# A nanobody at the strand edge of a bacterial cupin

The nanobody covered a patch of β-strands and neighbouring loops on a bacterial cupin domain-containing protein. This surface offered hydrophobic side chains, acidic groups and backbone available for hydrogen bonding.

Target: MTGAIVEFKPGARTAWHSHPLGQTLIVTEGVGWTQVEGEPIVEFQAGDILLCPADKKHWHGATPTQGMTHVAVQEALDGKNVTWMEKVTDAQYLIGPPNG

Starting nanobody: QVQLVESGGGLVQAGGSLRLSCAVSGRSIIIDIMGWFRQAPGKEREFVATIAVLLGDTLYADSVKGRFTISRDTAKNMVFLQMNSLKIEDTALYYCAVARYYLRGRPLTESTVLYWGQGTQVTVSS

Predicted starting complex, target first:
């Protein structure tokens, strides 16, 4: 089991990526967004937990107005842990979560 | 191949108790978000309880709060639902699930479920 603390400034986000082994994000501060390709953006906040399933192309980051910090935790198993893909464009990112 | 196998269902009188088990194979549950849903005859499947296994944080549907307890045993790769003070309206097929998101204070939704079990029947009689 390994963990890292990752901090995002407002507007910052990862590239599109996937996890061959899966990974859990524990949100410790702020408000953020995540999206699986082809699905709506989901808003999350401190106290939320996200399971990044294997083989799903996704991204996560802060919102345009608030920063976000999370701990990344993955099972202490073997092998490759991430495949990085293209950057998330402003157009993709600024769609934001649906009202509801 | 990930499989979730529920057991422990059966017939029980109102006021009684049952303990459901969910054995998971094909993946470790230690970083998973696990949950229970149920579907009564003629109704849509509804959220019952969830546990973020790593931290042990839990959430319950209002209809079961104080009566049901979700727990885990990571060494056995199992999740449990202890159901006390059972009511006739608890009659349903109970499903174990692995979910994508634990949004604190909010129930799991079916759209976030990655893997379902086949279900175990709980029947509460008067």
């Amino acid at each position: 089991m390994t963990g890292a603390i990752v901090e995002f400034k407002p507007g910052a986000r990862t590239a599109w990526h996937s996890h061959p082994l899966g990974q859990t994000l524990i949100v410790t501060e702020g408000v953020g967004w995540t999206q699986v390709e082809g699905e709506p953006i989901v808003e999350f906040q401190a106290g939320d937990i996200l399971l990044c399933p294997a083989d799903k192309k996704h991204w996560h980051g802060a919102t345009p107005t608030q920063g976000m910090t999370h701990v990344a935790v993955q099972e202490a198993l073997d092998g490759k842990n991430v495949t990085w893909m293209e950057k998330v464009t402003d157009a993709q990112y600024l769609i934001g979560p649906p009202n509801g | 191949q990930v499989q979730l196998v529920e057991s422990g269902g059966g017939l029980v009188q109102a006021g009684g108790s049952l303990r459901l088990s969910c054995a998971v194979s094909g993946r470790s549950i230690i970083i998973d978000i696990m949950g229970w849903f149920r579907q009564a005859p003629g109704k849509e499947r509804e959220f019952v309880a969830t546990i973020a296994v790593l931290l042990g944080d839990t959430l319950y549907a209002d209809s079961v709060k104080g009566r049901f307890t979700i727990s885990r045993d990571t060494a056995k790769n199992m999740v449990f639902l202890q159901m006390n003070s059972l009511k006739i309206e608890d009659t349903a097929l109970y499903y174990c699930a692995v979910a994508r998101y634990y949004l604190r204070g909010r129930p799991l939704t079916e759209s976030t479920v990655l893997y379902w079990g086949q279900g175990t029947q709980v029947t509460v009689s008067s």

Numbering ran sequentially along each chain, without an antibody scheme. All structures and outcomes were computed, with each verdict set by a predicted interface score and never by an experiment. Each design was made from, and compared with, the incumbent, the best design up to that point.

## The backbone contacts and their surroundings

Design 1 changed I to A at position 31, L to A at position 55 and Y to K at position 102. Binder I31 had hydrogen-bonded through its backbone to target T24, L55 had rested on target I26, and Y102 had lain against target I49, pairing backbones with it. Predicted binding was essentially unchanged, and the incumbent stayed. The side-chain packing at 55 and 102 vanished, but the backbone bonds survived, which may explain the tolerance.

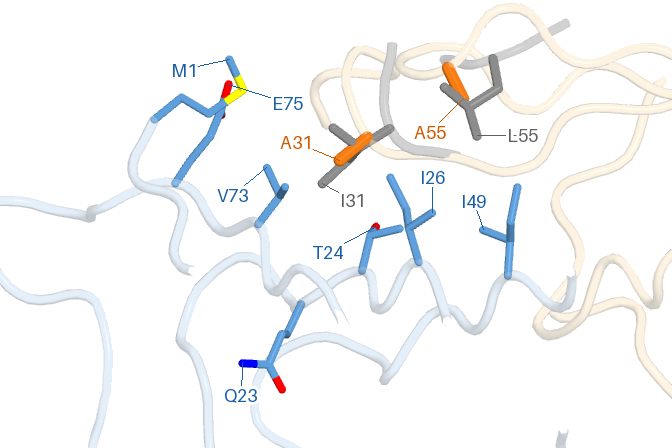
I to A at position 31 and L to A at position 55, near target T24 and I26, with old side chains gray, new ones orange and target residues blue. Throughout, dashed lines are the polar contacts of just the one model drawn; the discussion ignores those that don't recur across predictions.

Design 2 put I to F at position 31 and Y to G at position 102, where the old residues had bonded to target T24 and I49, respectively. It came out behind in the prediction. No reliable binding arrangement emerged. A bulky ring might have crowded the site, or glycine loosened the strand pairing.

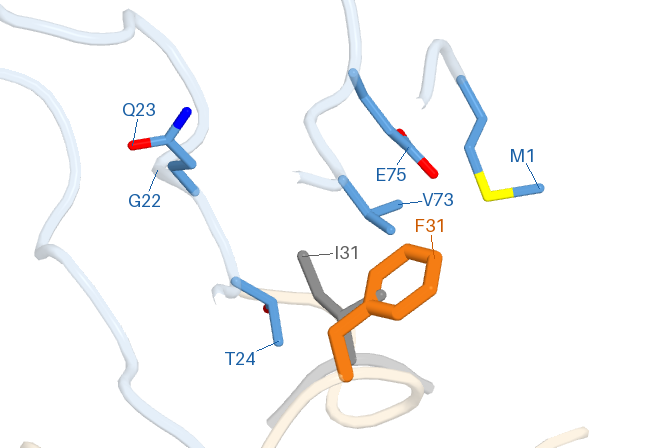
I to F at position 31, with target G22, Q23 and T24.

Design 3 combined A to W at position 99 with R to Q at position 104. The alanine had grazed target L51, while the arginine had lain against target G47 and bonded through its backbone to D48. The pair was predicted to diminish binding. With the nanobody's placement uncertain, neither added bulk nor lost charge could be singled out.

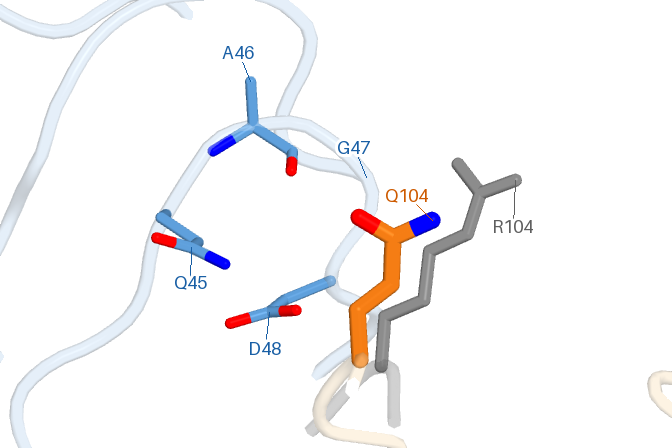
R to Q at position 104, with target G47 and D48.

## The CDR1 rim and the acidic patches

Design 4 made the edits S to G at position 28, which had brushed target E75, and L to K at position 55, which had covered target I26. It was inferior by the score and could not be docked convincingly. A charge beside hydrophobic I26 was one possible cause.

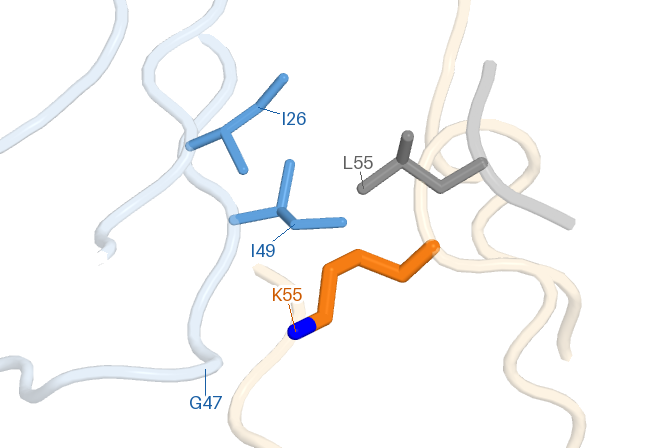
L to K at position 55, with target I26, G47 and I49.

Design 5 carried only S to Y at position 28, replacing the serine that skimmed target E75. Predicted binding was reduced. No dependable structure resulted, and so faint an original contact did not explain the loss.

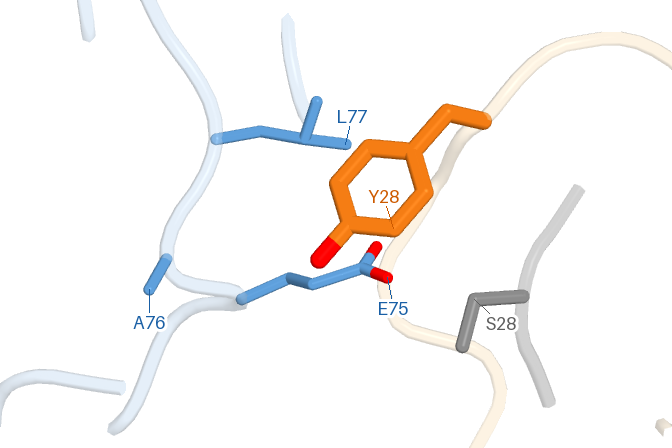
S to Y at position 28, laid onto the earlier design's pose, with target E75, A76 and L77.

Design 6 joined S to N at position 28, beside target E75, to R to W at position 100. The arginine had touched target V36, formed a salt bridge with E39 and paired backbones with L51. This was expected to be a weaker binder. Its placement was unresolved; tryptophan could not have kept the salt bridge, though the edit at 28 may also have mattered.

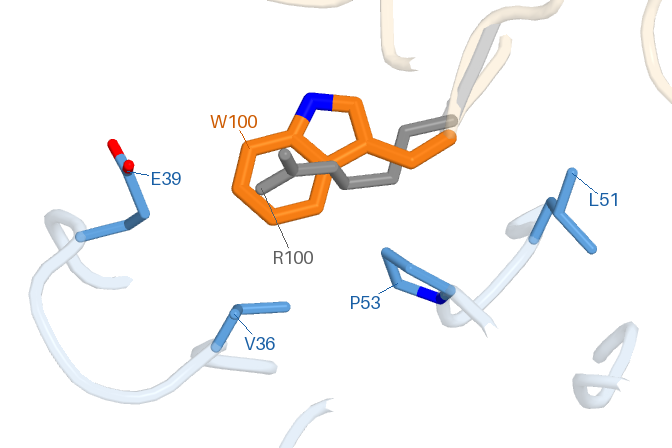
R to W at position 100, with target V36, E39 and L51.

## Around the target's I49 to P53

Design 7 changed D to S at position 32, which had lightly touched target L51, and L to D at position 114, which had leaned on target P53. It came out ahead in the prediction and became the incumbent. Binder S32 had no lasting contact and D114 only grazed P53, so the contacts left the gain unexplained.

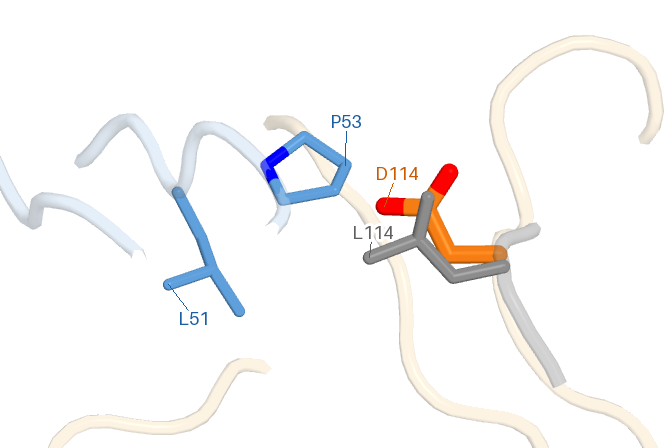
L to D at position 114, with target L51 and P53.

Design 8 paired S to D at position 32 with A to V at position 52. The serine had made no consistent contact, and the alanine had just reached target I49. Predicted binding was sharply reduced. No trustworthy complex was available to show why.

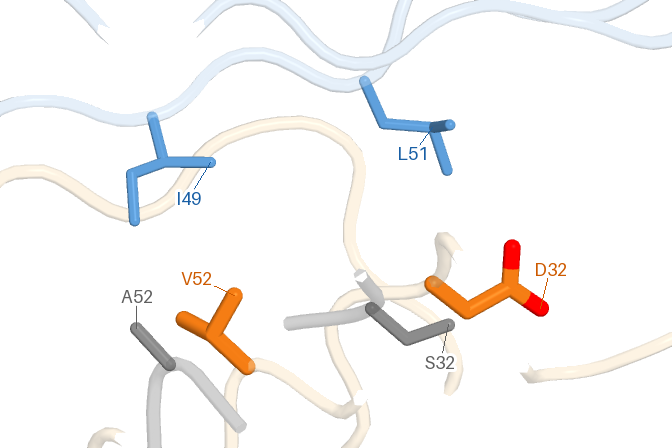
A to V at position 52 and S to D at position 32, with target I49 and L51.

Design 9 isolated A to V at position 52, at the fringe of target I49. It fell far behind in the prediction, again without a settled arrangement. Valine alone therefore sufficed for the loss, perhaps because its branched side chain fitted poorly in this particular background.

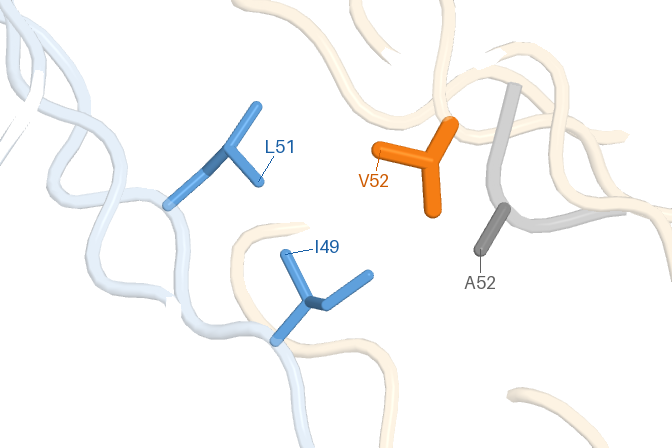
A to V at position 52, with target I49 and L51.

Design 10 changed Y to I at position 101, whose ring had spanned target T34, V42 and L50. It was expected to be a much weaker binder. Its position on the target was uncertain; this incumbent may have depended on the ring's reach.

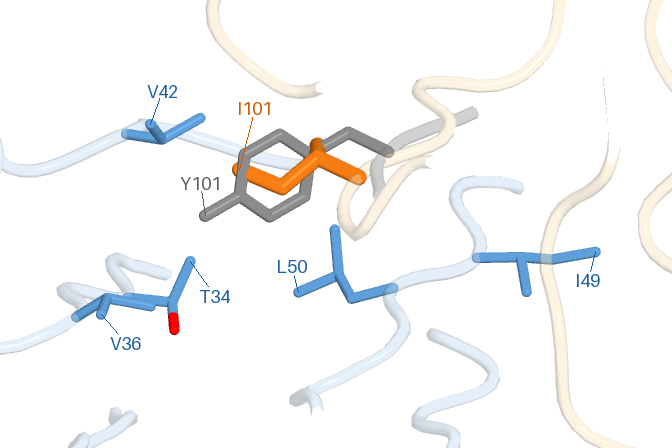
Y to I at position 101, with target T34, V42 and L50.

Design 11 combined I to A at position 33, A to I at position 99 and Y to F at position 102. Binder I33 and Y102 had pressed against target I49, the latter also pairing backbones, and A99 had brushed target L51. The score was about level, leaving the incumbent in place. Binder A33 now met L51, I99 still only brushed it, and F102 kept the tyrosine's contacts, suggesting that the hydroxyl was dispensable. Binder R104 gained a bond to target G47's backbone, while L55 left I49.

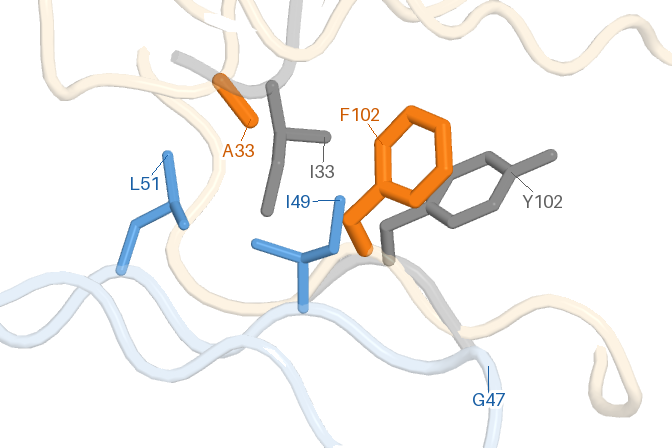
Y to F at position 102 and I to A at position 33, with target I49 and L51.

## CDR3 along the strand edge

Design 12 changed S to D at position 32, Y to I at position 101 and L to R at position 103. The serine had lacked a stable partner, the tyrosine had covered target T34, V42 and L50, and the leucine had rested on target D48. Superior by the score, it became the incumbent.

Binder R103 kept that packing, formed a salt bridge with D48 and hydrogen-bonded to target E43's backbone. Binder I101 retained only L50, and D32 grazed L51. Elsewhere, binder I31 gained target Q23 and L51, L54 reached target M1, and L55 left I49. Arginine's match to an acidic site plausibly offset the lost ring, although no design isolated it.

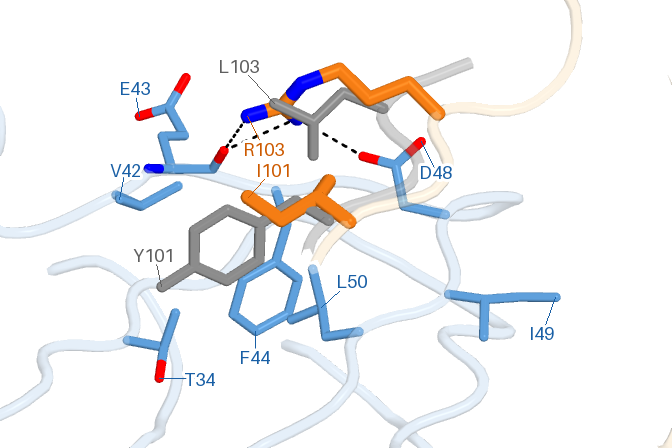
L to R at position 103 and Y to I at position 101, with target E43, D48 and L50.

Design 13 made the edits I to T at position 31 and R to L at position 103. The isoleucine had contacted target Q23, T24 and L51, and the arginine had engaged target E43 and D48. Predicted binding dropped steeply, with no credible docking. Losing hydrophobic surface and a salt bridge together may have been responsible.

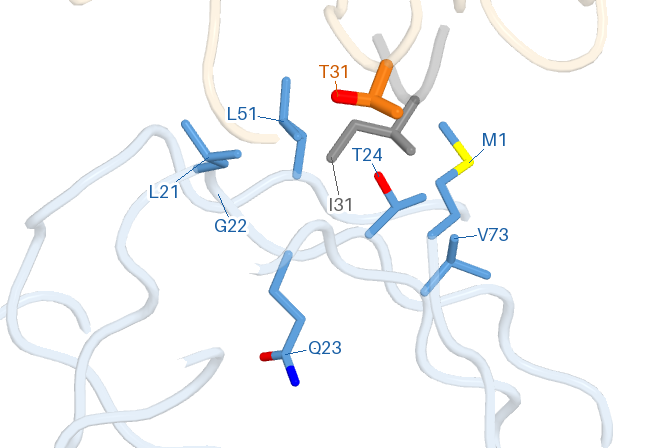
I to T at position 31, with target Q23, T24 and L51.

Design 14 combined A to V at position 52, still skimming target I49, with R to K at position 104, which lay on target G47 and bonded to D48. It was predicted to boost binding and took over as incumbent. Binder V52 now nestled against I49, and K104 preserved the arginine's contacts. Binder I31 added target G22, and R100 lost an unfavourable approach to the like-charged target K56. Given design 9, valine's fit apparently depended on the surrounding sequence.

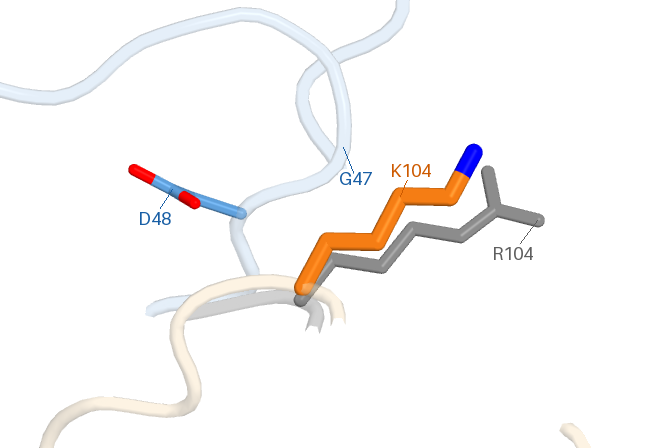
R to K at position 104, with target G47 and D48.

Design 15 changed D to L at position 114, where aspartate had only grazed target P53. Predicted binding improved, making this the incumbent. The restored leucine covered both target L51 and P53, probably suiting those nonpolar side chains better than a carboxylate did.

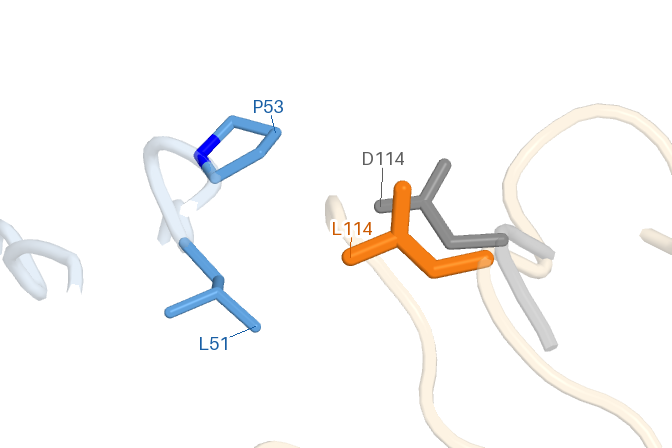
D to L at position 114, with target L51 and P53.

## CDR1 against the target's G22 to T24 and I49

Design 16 joined I to T at position 31 with R to H at position 100. The isoleucine had fitted against target G22, Q23 and L51 while bonding to T24; the arginine had bridged to target E39 and paired with L51. It was far inferior by the score. The backbone bonds persisted, H100 added a bond to L51's backbone, and binder I101 reached target V42. These apparently could not replace the lost packing and salt bridge.

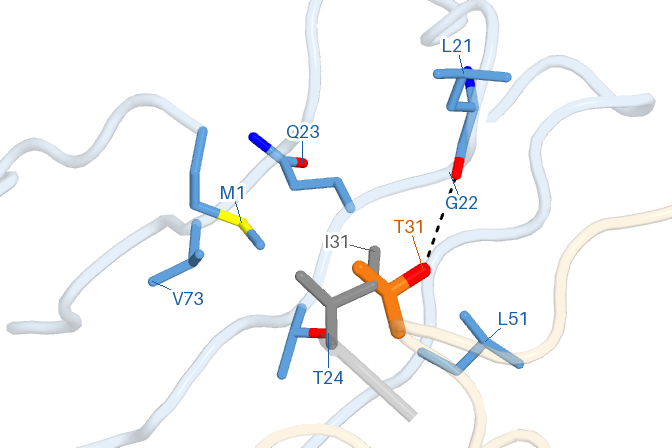
I to T at position 31, with target G22, Q23, T24 and L51.

Design 17 changed I to A at position 31 and R to G at position 103, replacing side chains that had met target G22, Q23 and L51, and target E43 and D48, respectively. It came out far behind in the prediction. The nanobody shifted, with A31 keeping only its T24 bond and G103 scarcely reaching D48. Binder R106 bridged to D48 instead, and R100 and I101 gained packing, but L54, L55 and K104 lost some. The two original side chains may together have held the nanobody in place.

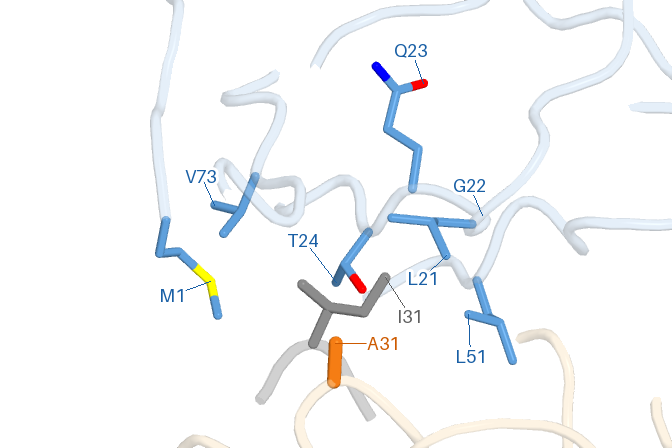
I to A at position 31, with target G22, Q23, T24 and L51.

Design 18 isolated I to T at position 31, where isoleucine had lain against target G22, Q23 and L51 and bonded to T24. It was expected to be a weaker binder. Threonine added a hydrogen bond to T24 but surrendered the packing, and binder I30 left target E75. In this background, hydrophobic fit seemed worth more than the extra bond.

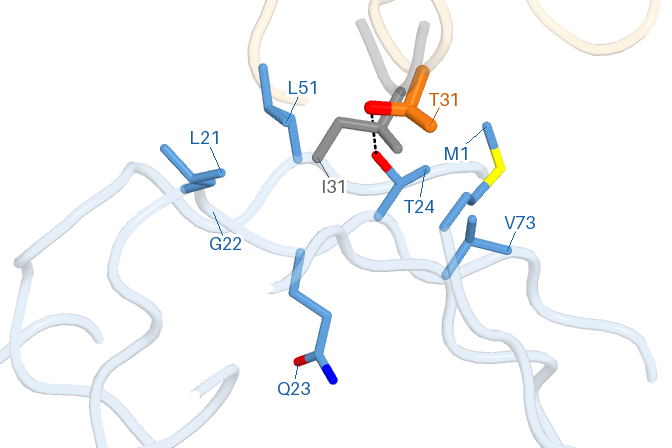
I to T at position 31, with target G22, Q23, T24 and L51.

Design 19 paired I to D at position 33 with Y to F at position 102. Both old residues had rested on target I49, and the tyrosine had also paired backbones with it. Predicted binding was greatly reduced, and no reliable complex emerged. Since design 11 had accommodated F102, a charge against hydrophobic I49 was the likelier cause.

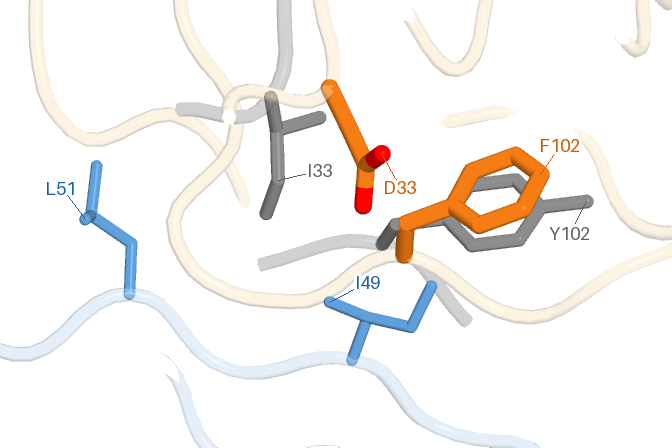
Y to F at position 102 and I to D at position 33, with target I49 and L51.

## The interface as a whole

Design 15 was the best overall, with a confidently modelled interface and predicted binding far above the start. Its net edits were A to V at position 52, Y to I at position 101, L to R at position 103 and R to K at position 104.

Final nanobody: QVQLVESGGGLVQAGGSLRLSCAVSGRSIIIDIMGWFRQAPGKEREFVATIVVLLGDTLYADSVKGRFTISRDTAKNMVFLQMNSLKIEDTALYYCAVARIYRKGRPLTESTVLYWGQGTQVTVSS

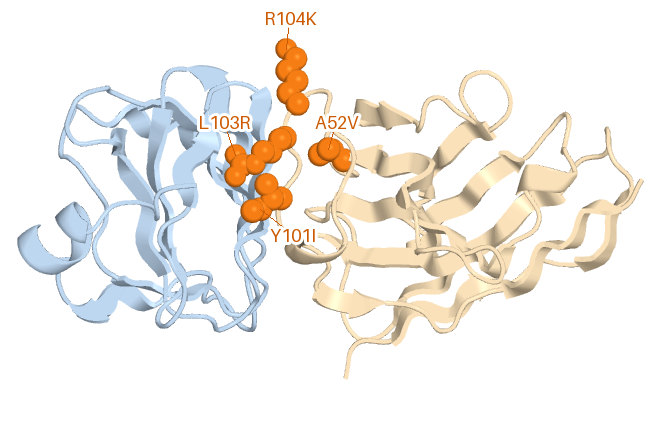
The final complex, with the target pale blue, the binder pale orange and side chains differing from the start as orange spheres.

The predictions favored a CDR3 whose backbone bonded to target L51, I49 and D48 through binder positions 100, 102 and 104. They favored arginines at 100 and 103, facing target E39 and D48, and accepted lysine at 104. Nonpolar side chains suited the rest: isoleucine at 31 against target G22, Q23 and L51, leucine at 114 over L51 and P53, and hydrophobic residues at 33 and 52 beside I49.

They argued against threonine at 31, aspartate at 33, replacing S28 and removing the arginines at 100 or 103, though much of that evidence came from combined edits. Valine at 52 and isoleucine at 101 were favored only alongside other edits, so neither should be assumed to transfer alone.